A designed minibinder against an Oceanospirillaceae phage baseplate protein

The target was a phage baseplate protein from Oceanospirillaceae, possibly a single domain of it.

Target sequence: MIGLSRKTGQLLSGWDYFTELAEDALTTQLGSREKRRDYGSRLPELLSRITGDDVLMLAKVYAAQTFVHPPNNLAHFFKADRILAGRHDTGLWLKISGIWQGKPVQFEVSVYANRP

Starting binder sequence: QKLSRRIFREIFEELRELFEELMAEREEEEGEELSEEERREKFEEFVEYEFRLLADDEEMLREMMEEFREFMQ

Backbone model:
Amino acid sequence: MIGLSRKTGQLLSGWDYFTELAEDALTTQLGSREKRRDYGSRLPELLSRITGDDVLMLAKVYAAQTFVHPPNNLAHFFKADRILAGRHDTGLWLKISGIWQGKPVQFEVSVYANRP
Amino acid sequence: QKLSRRIFREIFEELRELFEELMAEREEEEGEELSEEERREKFEEFVEYEFRLLADDEEMLREMMEEFREFMQ
């Protein structure tokens, strides 16, 4: 798999490109993309309730949903097997472990308040 | 304590909704409708997989599965 990085404009392939796709899906509010209204996650919704007792477990639930949600097209490449969540000063962090193309992998994504 | 009954119910409802979405897409692609028993078995497998992602350890996973089984009675 290959594509342009939305951060740098350079070509990415393989795992590097996948992690950008996953970050995009996790940080995009469902319904916010005009031509892809069923794309994304509910993770941005949690930023309005960041101090709630249930927010970290819901973050793990919403992240898990994102990887299997068919419109996101991530399940073909990656199967999650563990998700950890926490808070930082500007939002939420996730540490995600799983299997990508037969190899165990781990990566981290942050969901920021006021992200442009 | 990391999980209350209220939060468990919210998680369960989210998983049920996701399962229904996956089943609807499968039925559209394959044209196959599962029996109520087959659907229940698939749902239980799906829930166990998802709870394994969410639980901090095996003790928490066991507690979540116990709550799920009680709910399904």

All structures and binding effects described here were computed, and none was measured.

The first candidate was p.Leu53Tyr, in the binder's second helix. Carrying this edit, the binder was predicted to interact with the target more weakly than its parent, the starting design. Neither could be placed reliably on the target, so no contacts explained the difference. The edit was dropped.

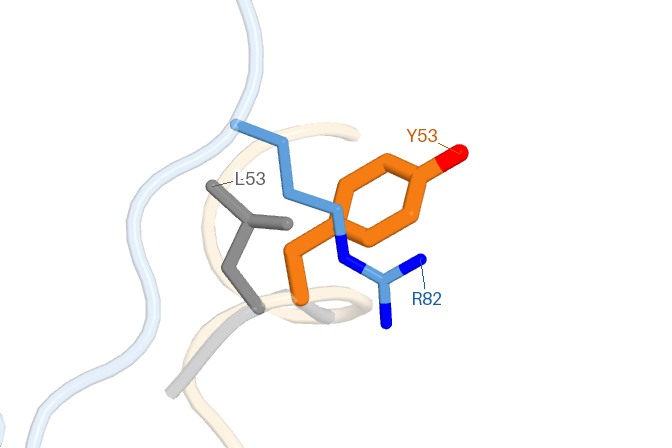
The p.Leu53Tyr site near target Arg82, with the old binder overlaid on the new pose, the old side chain in gray, the new one in orange and target residues in blue. The close-ups each come from a single predicted structure, whose polar contacts are dashed; some don't hold up in repeat predictions, and the text doesn't count them.

The p.Leu54Phe form, altered one position along, was also predicted to grip the target less tightly. With either leucine or the larger aromatic ring, the binder's position remained uncertain, leaving no structural explanation. The starting design stayed the parent.

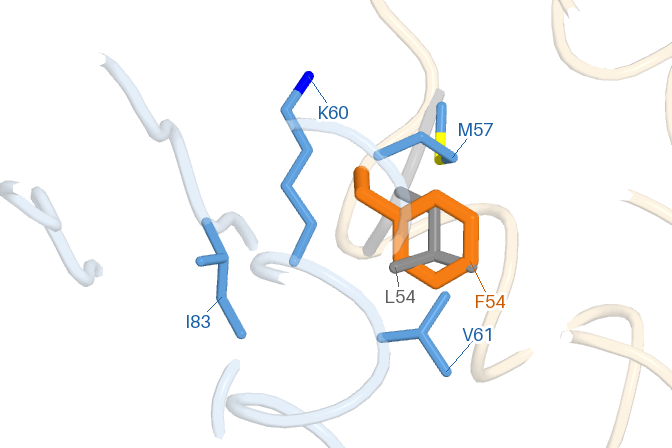
The p.Leu54Phe site with target Met57, Lys60, Val61 and Ile83.

In the p.Ile7Leu variant, predicted recognition of the target was greatly improved. The binder now had a well-defined placement, with Leu7 of its first helix resting against target Asp54, Met57 and Leu58. Leucine branches one carbon farther from the backbone than isoleucine and is more comfortable in a helix, which may have let it settle into this largely nonpolar patch. This candidate became the parent.

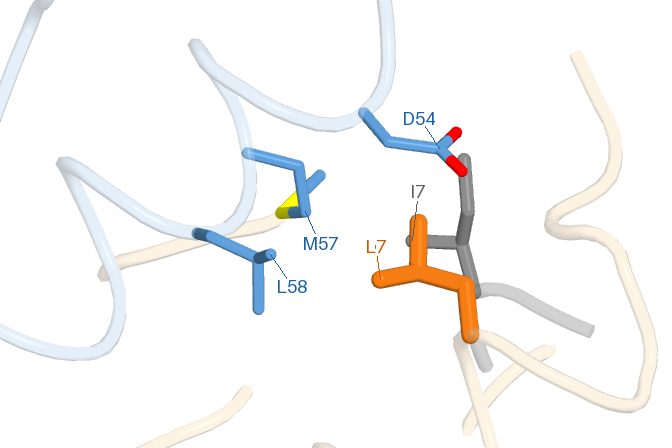
The p.Ile7Leu site with target Asp54, Met57 and Leu58.

Given p.Leu18Trp, the model expected sharply diminished binding. Leu18, farther along the first helix, had lain against target Gln65 and Val68, and with tryptophan the binder no longer docked convincingly. The double ring was probably too bulky for a spot where the binder met a target helix. Leu18 was retained.

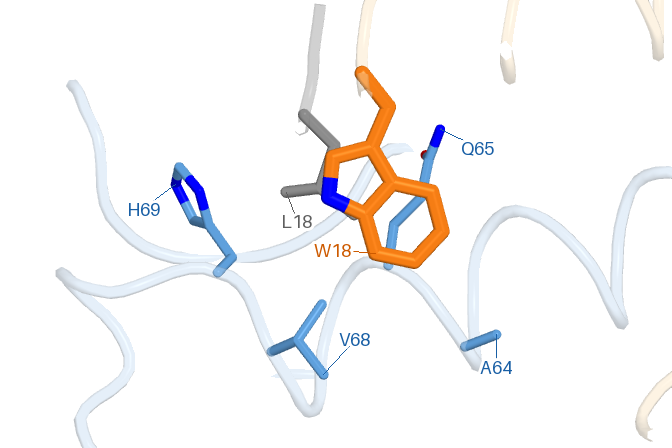
The p.Leu18Trp site with target Ala64, Gln65, Val68 and His69.

Predicted affinity after p.Leu22Glu stood far below that of the parent. Leu22, one helical turn beyond Leu18, had covered target Val68 and Pro70, whereas the glutamate variant had no dependable placement. Neither target side chain could offer a carboxylate a partner, so the edit likely traded a hydrophobic contact for a poorly accommodated charge. It was discarded.

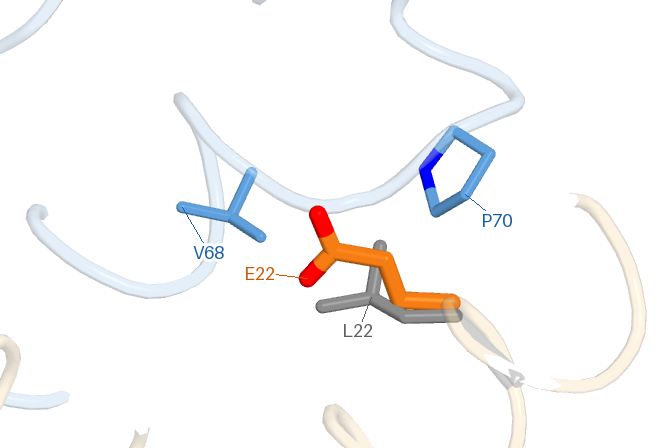
The p.Leu22Glu variant overlaid on the parent's pose, with target Val68 and Pro70.

Taken alone, p.Leu7Val was expected to make the binder hold the target much less tightly. The contacts of Leu7 with target Asp54, Met57 and Leu58 gave way to an uncertain placement, as with the original isoleucine. Valine and isoleucine both branch at the beta carbon, which suggested that this site needed leucine's shape as well as its hydrophobicity. Leu7 stayed.

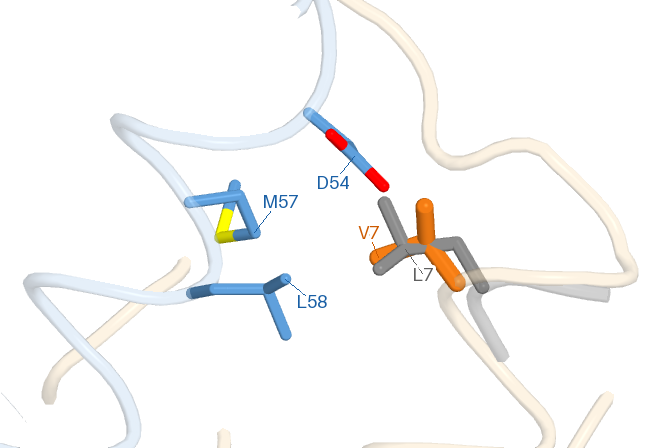
The p.Leu7Val site with target Asp54, Met57 and Leu58.

Carrying p.Leu53Met, the binder formed a far weaker predicted interaction than the parent. Leu53 had sat between Ala64 on a target helix and Ala80 and Asp81 on a target strand. With methionine, the model could not settle on a binding position. A longer, more flexible chain may have been hard to house there, although the contacts did not establish this. The parent was unchanged.

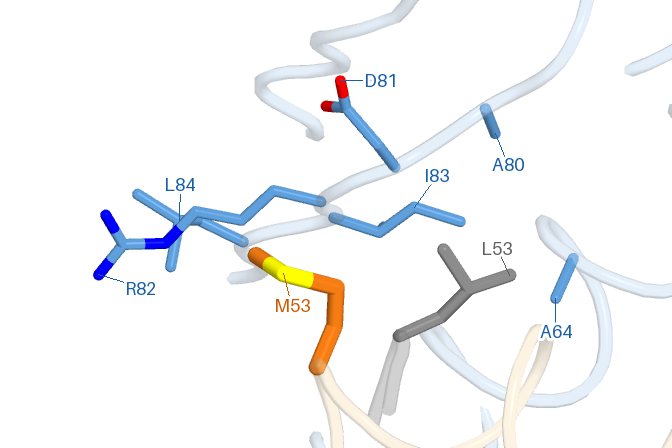
The p.Leu53Met variant overlaid on the parent's pose, with target Ala64 and the stretch from Ala80 to Leu84.

The p.Glu14Asp form was predicted to grip the target much less tightly. From the binder's first helix, Glu14 had made a salt bridge with target Arg42 and a hydrogen bond to target Gln65, while the aspartate variant could not be docked with any certainty. The charge was the same, so the likely cause was a side chain one methylene too short to reach these partners. Glu14 was kept.

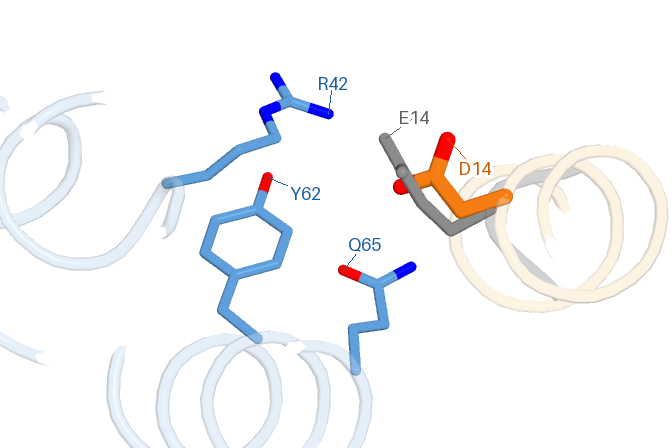
The p.Glu14Asp variant overlaid on the parent's pose, with target Arg42, Tyr62 and Gln65.

In the p.Arg6Lys variant, predicted recognition was about equal to that of the parent. Arg6, early in the first helix, had formed a salt bridge with target Asp54, but lysine made no lasting contact. The bridge therefore seemed to contribute little, as is common for ion pairs exposed to water. The edit was not carried forward.

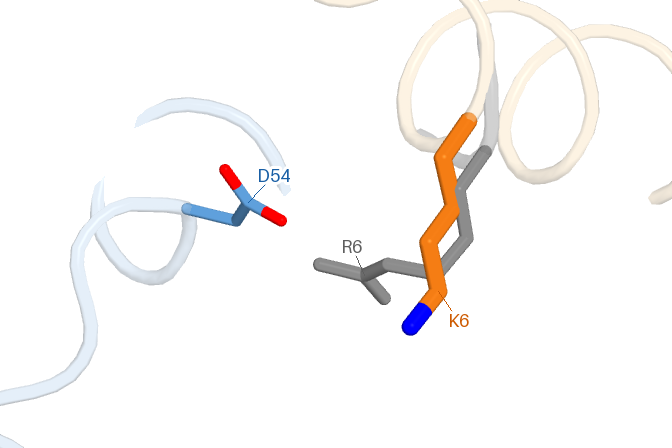
The p.Arg6Lys site with target Asp54.

Given p.Leu54Gln, the model expected greatly diminished binding. Binder Leu54 had leaned on target Lys60 and Val61, with a backbone hydrogen bond to Lys60, and glutamine left the complex poorly defined. Since glutamine has the same backbone groups, the trouble more plausibly lay in putting a polar amide against valine and the hydrocarbon stem of lysine. The edit was set aside.

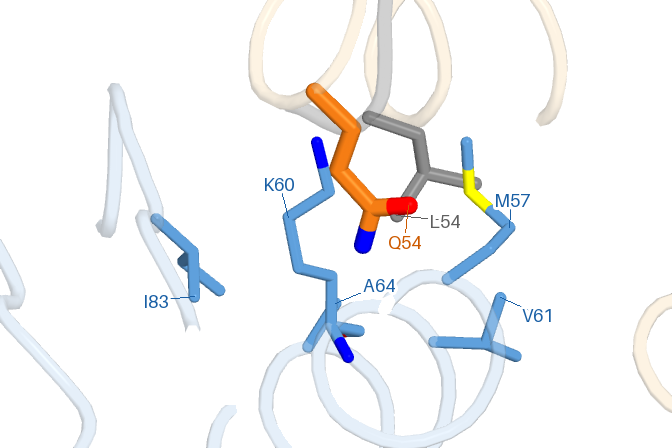
The p.Leu54Gln variant overlaid on the parent's pose, with target Met57, Lys60, Val61, Ala64 and Ile83.

Computed affinity after p.Leu3Trp stood below that of the parent. Leu3, in the loop preceding the binder's first helix, had touched target Met57, whereas tryptophan found no consistent partner. The larger ring apparently could not take over that small hydrophobic contact, and Leu3 remained.

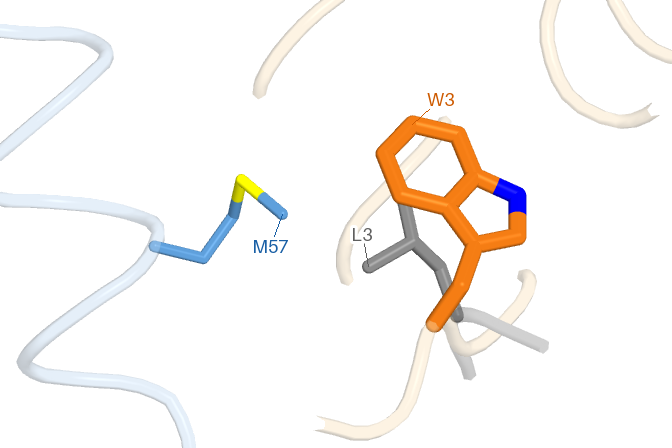
The p.Leu3Trp site with target Met57.

Taken alone, p.Leu15Phe was expected to make the binder hold the target more tightly. Leu15, in the first helix, had made no persistent contact, but phenylalanine reached target Val61 and Gln65. Here added bulk seemed to fill space that leucine had left open. This candidate, carrying p.Ile7Leu + p.Leu15Phe, became the parent.

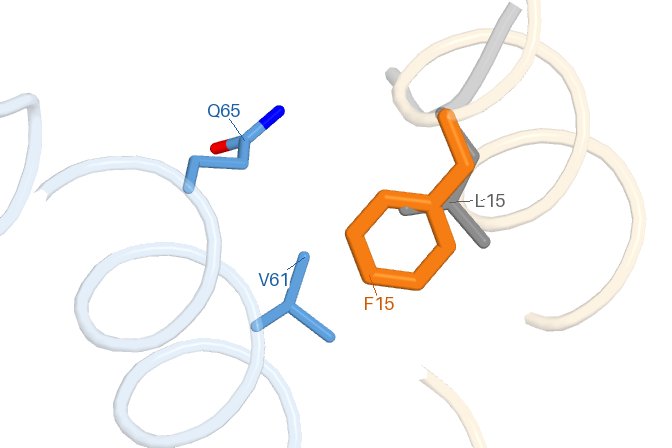
The p.Leu15Phe site with target Val61 and Gln65.

Carrying p.Tyr49Leu, the binder formed a weaker predicted interaction than the new parent. Tyr49, in the second helix, had lain along target Lys79 and hydrogen-bonded to the backbone of target Ala80. Leucine, shorter and lacking a hydroxyl, kept neither contact. The edit removed ring and hydroxyl together, so their separate contributions were unknown. Tyr49 was retained.

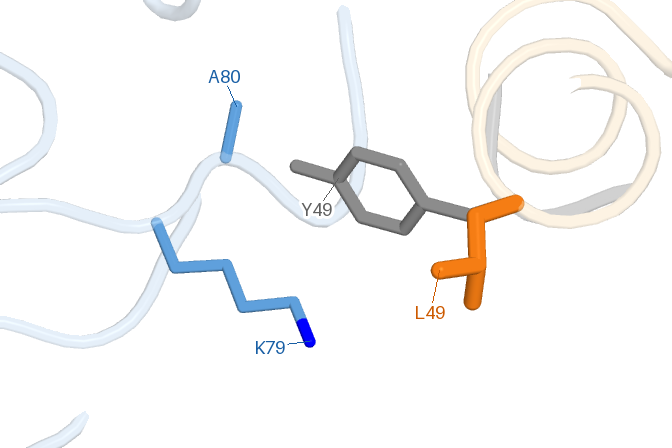
The p.Tyr49Leu site with target Lys79 and Ala80.

The p.Leu53Ile form was predicted to grip the target less tightly. Like leucine, isoleucine touched target Ala80 and Asp81 and shared a backbone-to-backbone hydrogen bond with target Ile83. It gave up target Ala64, however, and lay against target Arg82 and Ile83, while binder Phe15 lost touch with target Gln65. Branching close to the backbone may have fitted awkwardly beside the strand, despite the new contacts. The edit was dropped.

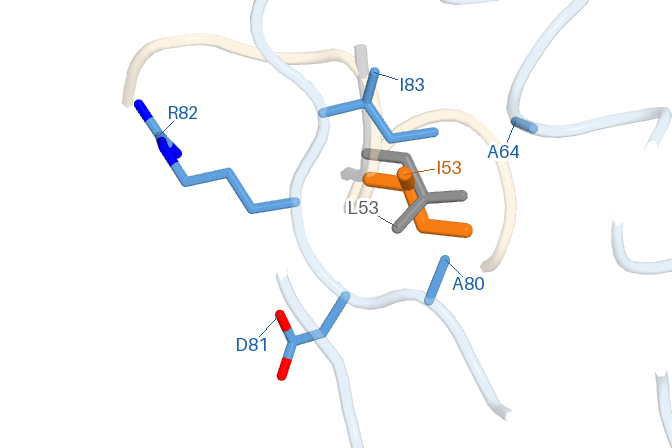
The p.Leu53Ile site with target Ala64, Ala80, Asp81, Arg82 and Ile83.

In the p.Leu54Ile variant, predicted recognition was greatly improved over the parent. The residue's own partners did not change: both side chains met target Met57, Lys60 and Val61, and the backbone hydrogen bond to Lys60 persisted. Elsewhere, binder Phe15 gained contact with target Ala64, and Met60 in the binder's third helix reached target Met57. Isoleucine may thus have seated the surrounding helices more snugly, an indirect effect. This candidate became the parent.

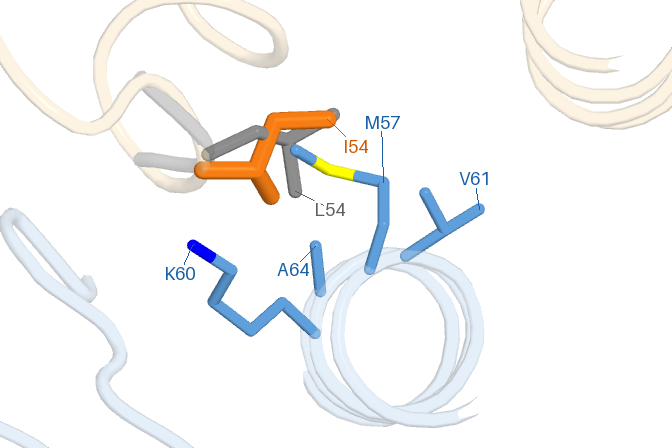
The p.Leu54Ile site with target Met57, Lys60, Val61 and Ala64.

Given p.Glu10Arg, the model expected essentially unaltered binding. Glu10, in the first helix, had rested on target Leu58. Arginine kept that contact and added a hydrogen bond to target Tyr62, but brought its positive charge near target Arg42 and Arg49, and binder Leu18 lost contact with target His69. The gain and the penalties may have cancelled. Glu10 stayed.

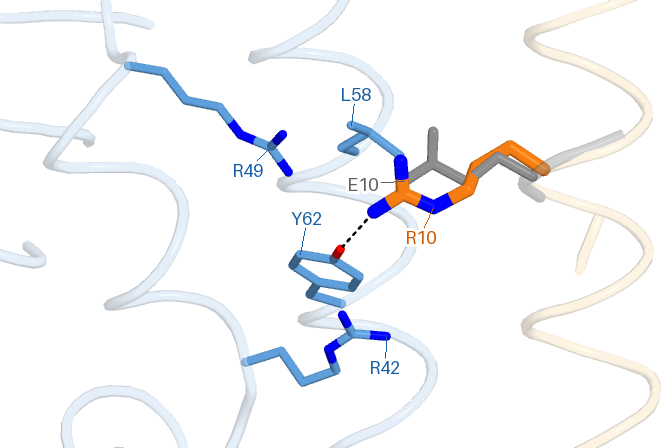
The p.Glu10Arg site with target Arg42, Arg49, Leu58 and Tyr62.

Predicted affinity after p.Leu53Ala stood roughly level with that of the parent. Alanine lost leucine's contacts with target Ala64 and Ala80 but kept target Asp81 and the backbone hydrogen bond with target Ile83. Binder Phe46 gained contact with target Val68, while binder Phe15 lost target Gln65. The isoleucine variant had lost that same Gln65 contact, so this loss alone was unlikely to explain its decline. Position 53 appeared to depend more on an unobstructed backbone approach than on side-chain bulk. The edit was not adopted.

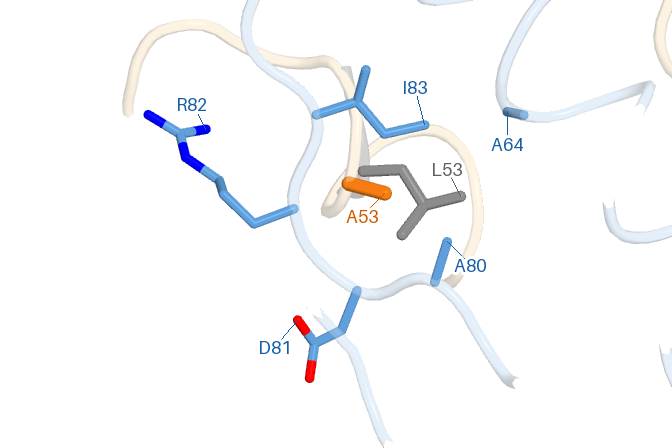
The p.Leu53Ala site with target Ala64, Ala80, Asp81, Arg82 and Ile83.

The best design overall carried p.Ile7Leu + p.Leu15Phe + p.Leu54Ile. It was predicted to bind far better than the starting design, with a confidently modelled interface.

Final binder sequence: QKLSRRLFREIFEEFRELFEELMAEREEEEGEELSEEERREKFEEFVEYEFRLIADDEEMLREMMEEFREFMQ

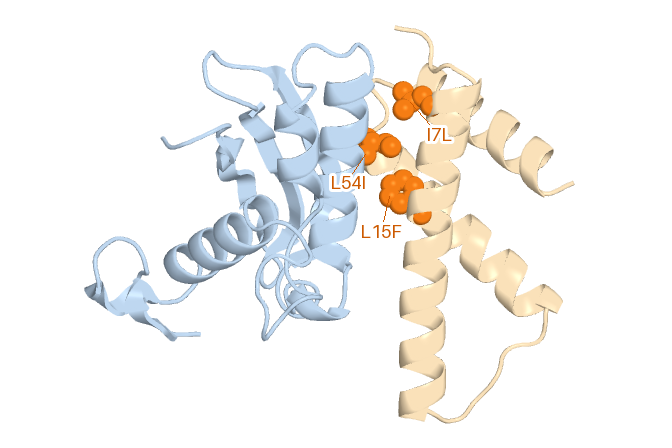
The whole final complex, with the target in pale blue, the binder in pale orange and side chains that differ from the start as orange spheres.

The predictions favored a binder that covered the target's helical surface from Met57 to Pro70 with closely fitted hydrophobic side chains. On the binder, these were leucine at 3 and 7 around target Met57, phenylalanine at 15 over target Val61, Ala64 and Gln65, leucine at 18 and 22 around target Val68, and isoleucine at 54 against target Met57, Lys60 and Val61. Among polar contacts, they favored a full-length glutamate at binder position 14 for target Arg42 and Gln65. Along the target strand, they favored tyrosine at binder position 49 and either leucine or alanine at 53, with its backbone bonded to target Ile83. Binder positions 6 and 10 tolerated the one substitution tried at each.

The predictions disfavored beta-branched residues at binder position 7, tryptophan at 3 or 18, a shorter acid at 14, glutamate at 22, glutamine at 54, leucine at 49, and methionine or isoleucine at 53. Aromatic rings at 53 and 54 also fared worse, though they were tried only before the binder had a defined placement. Shape preferences were local: the model preferred leucine to isoleucine at 7, and the reverse at 54.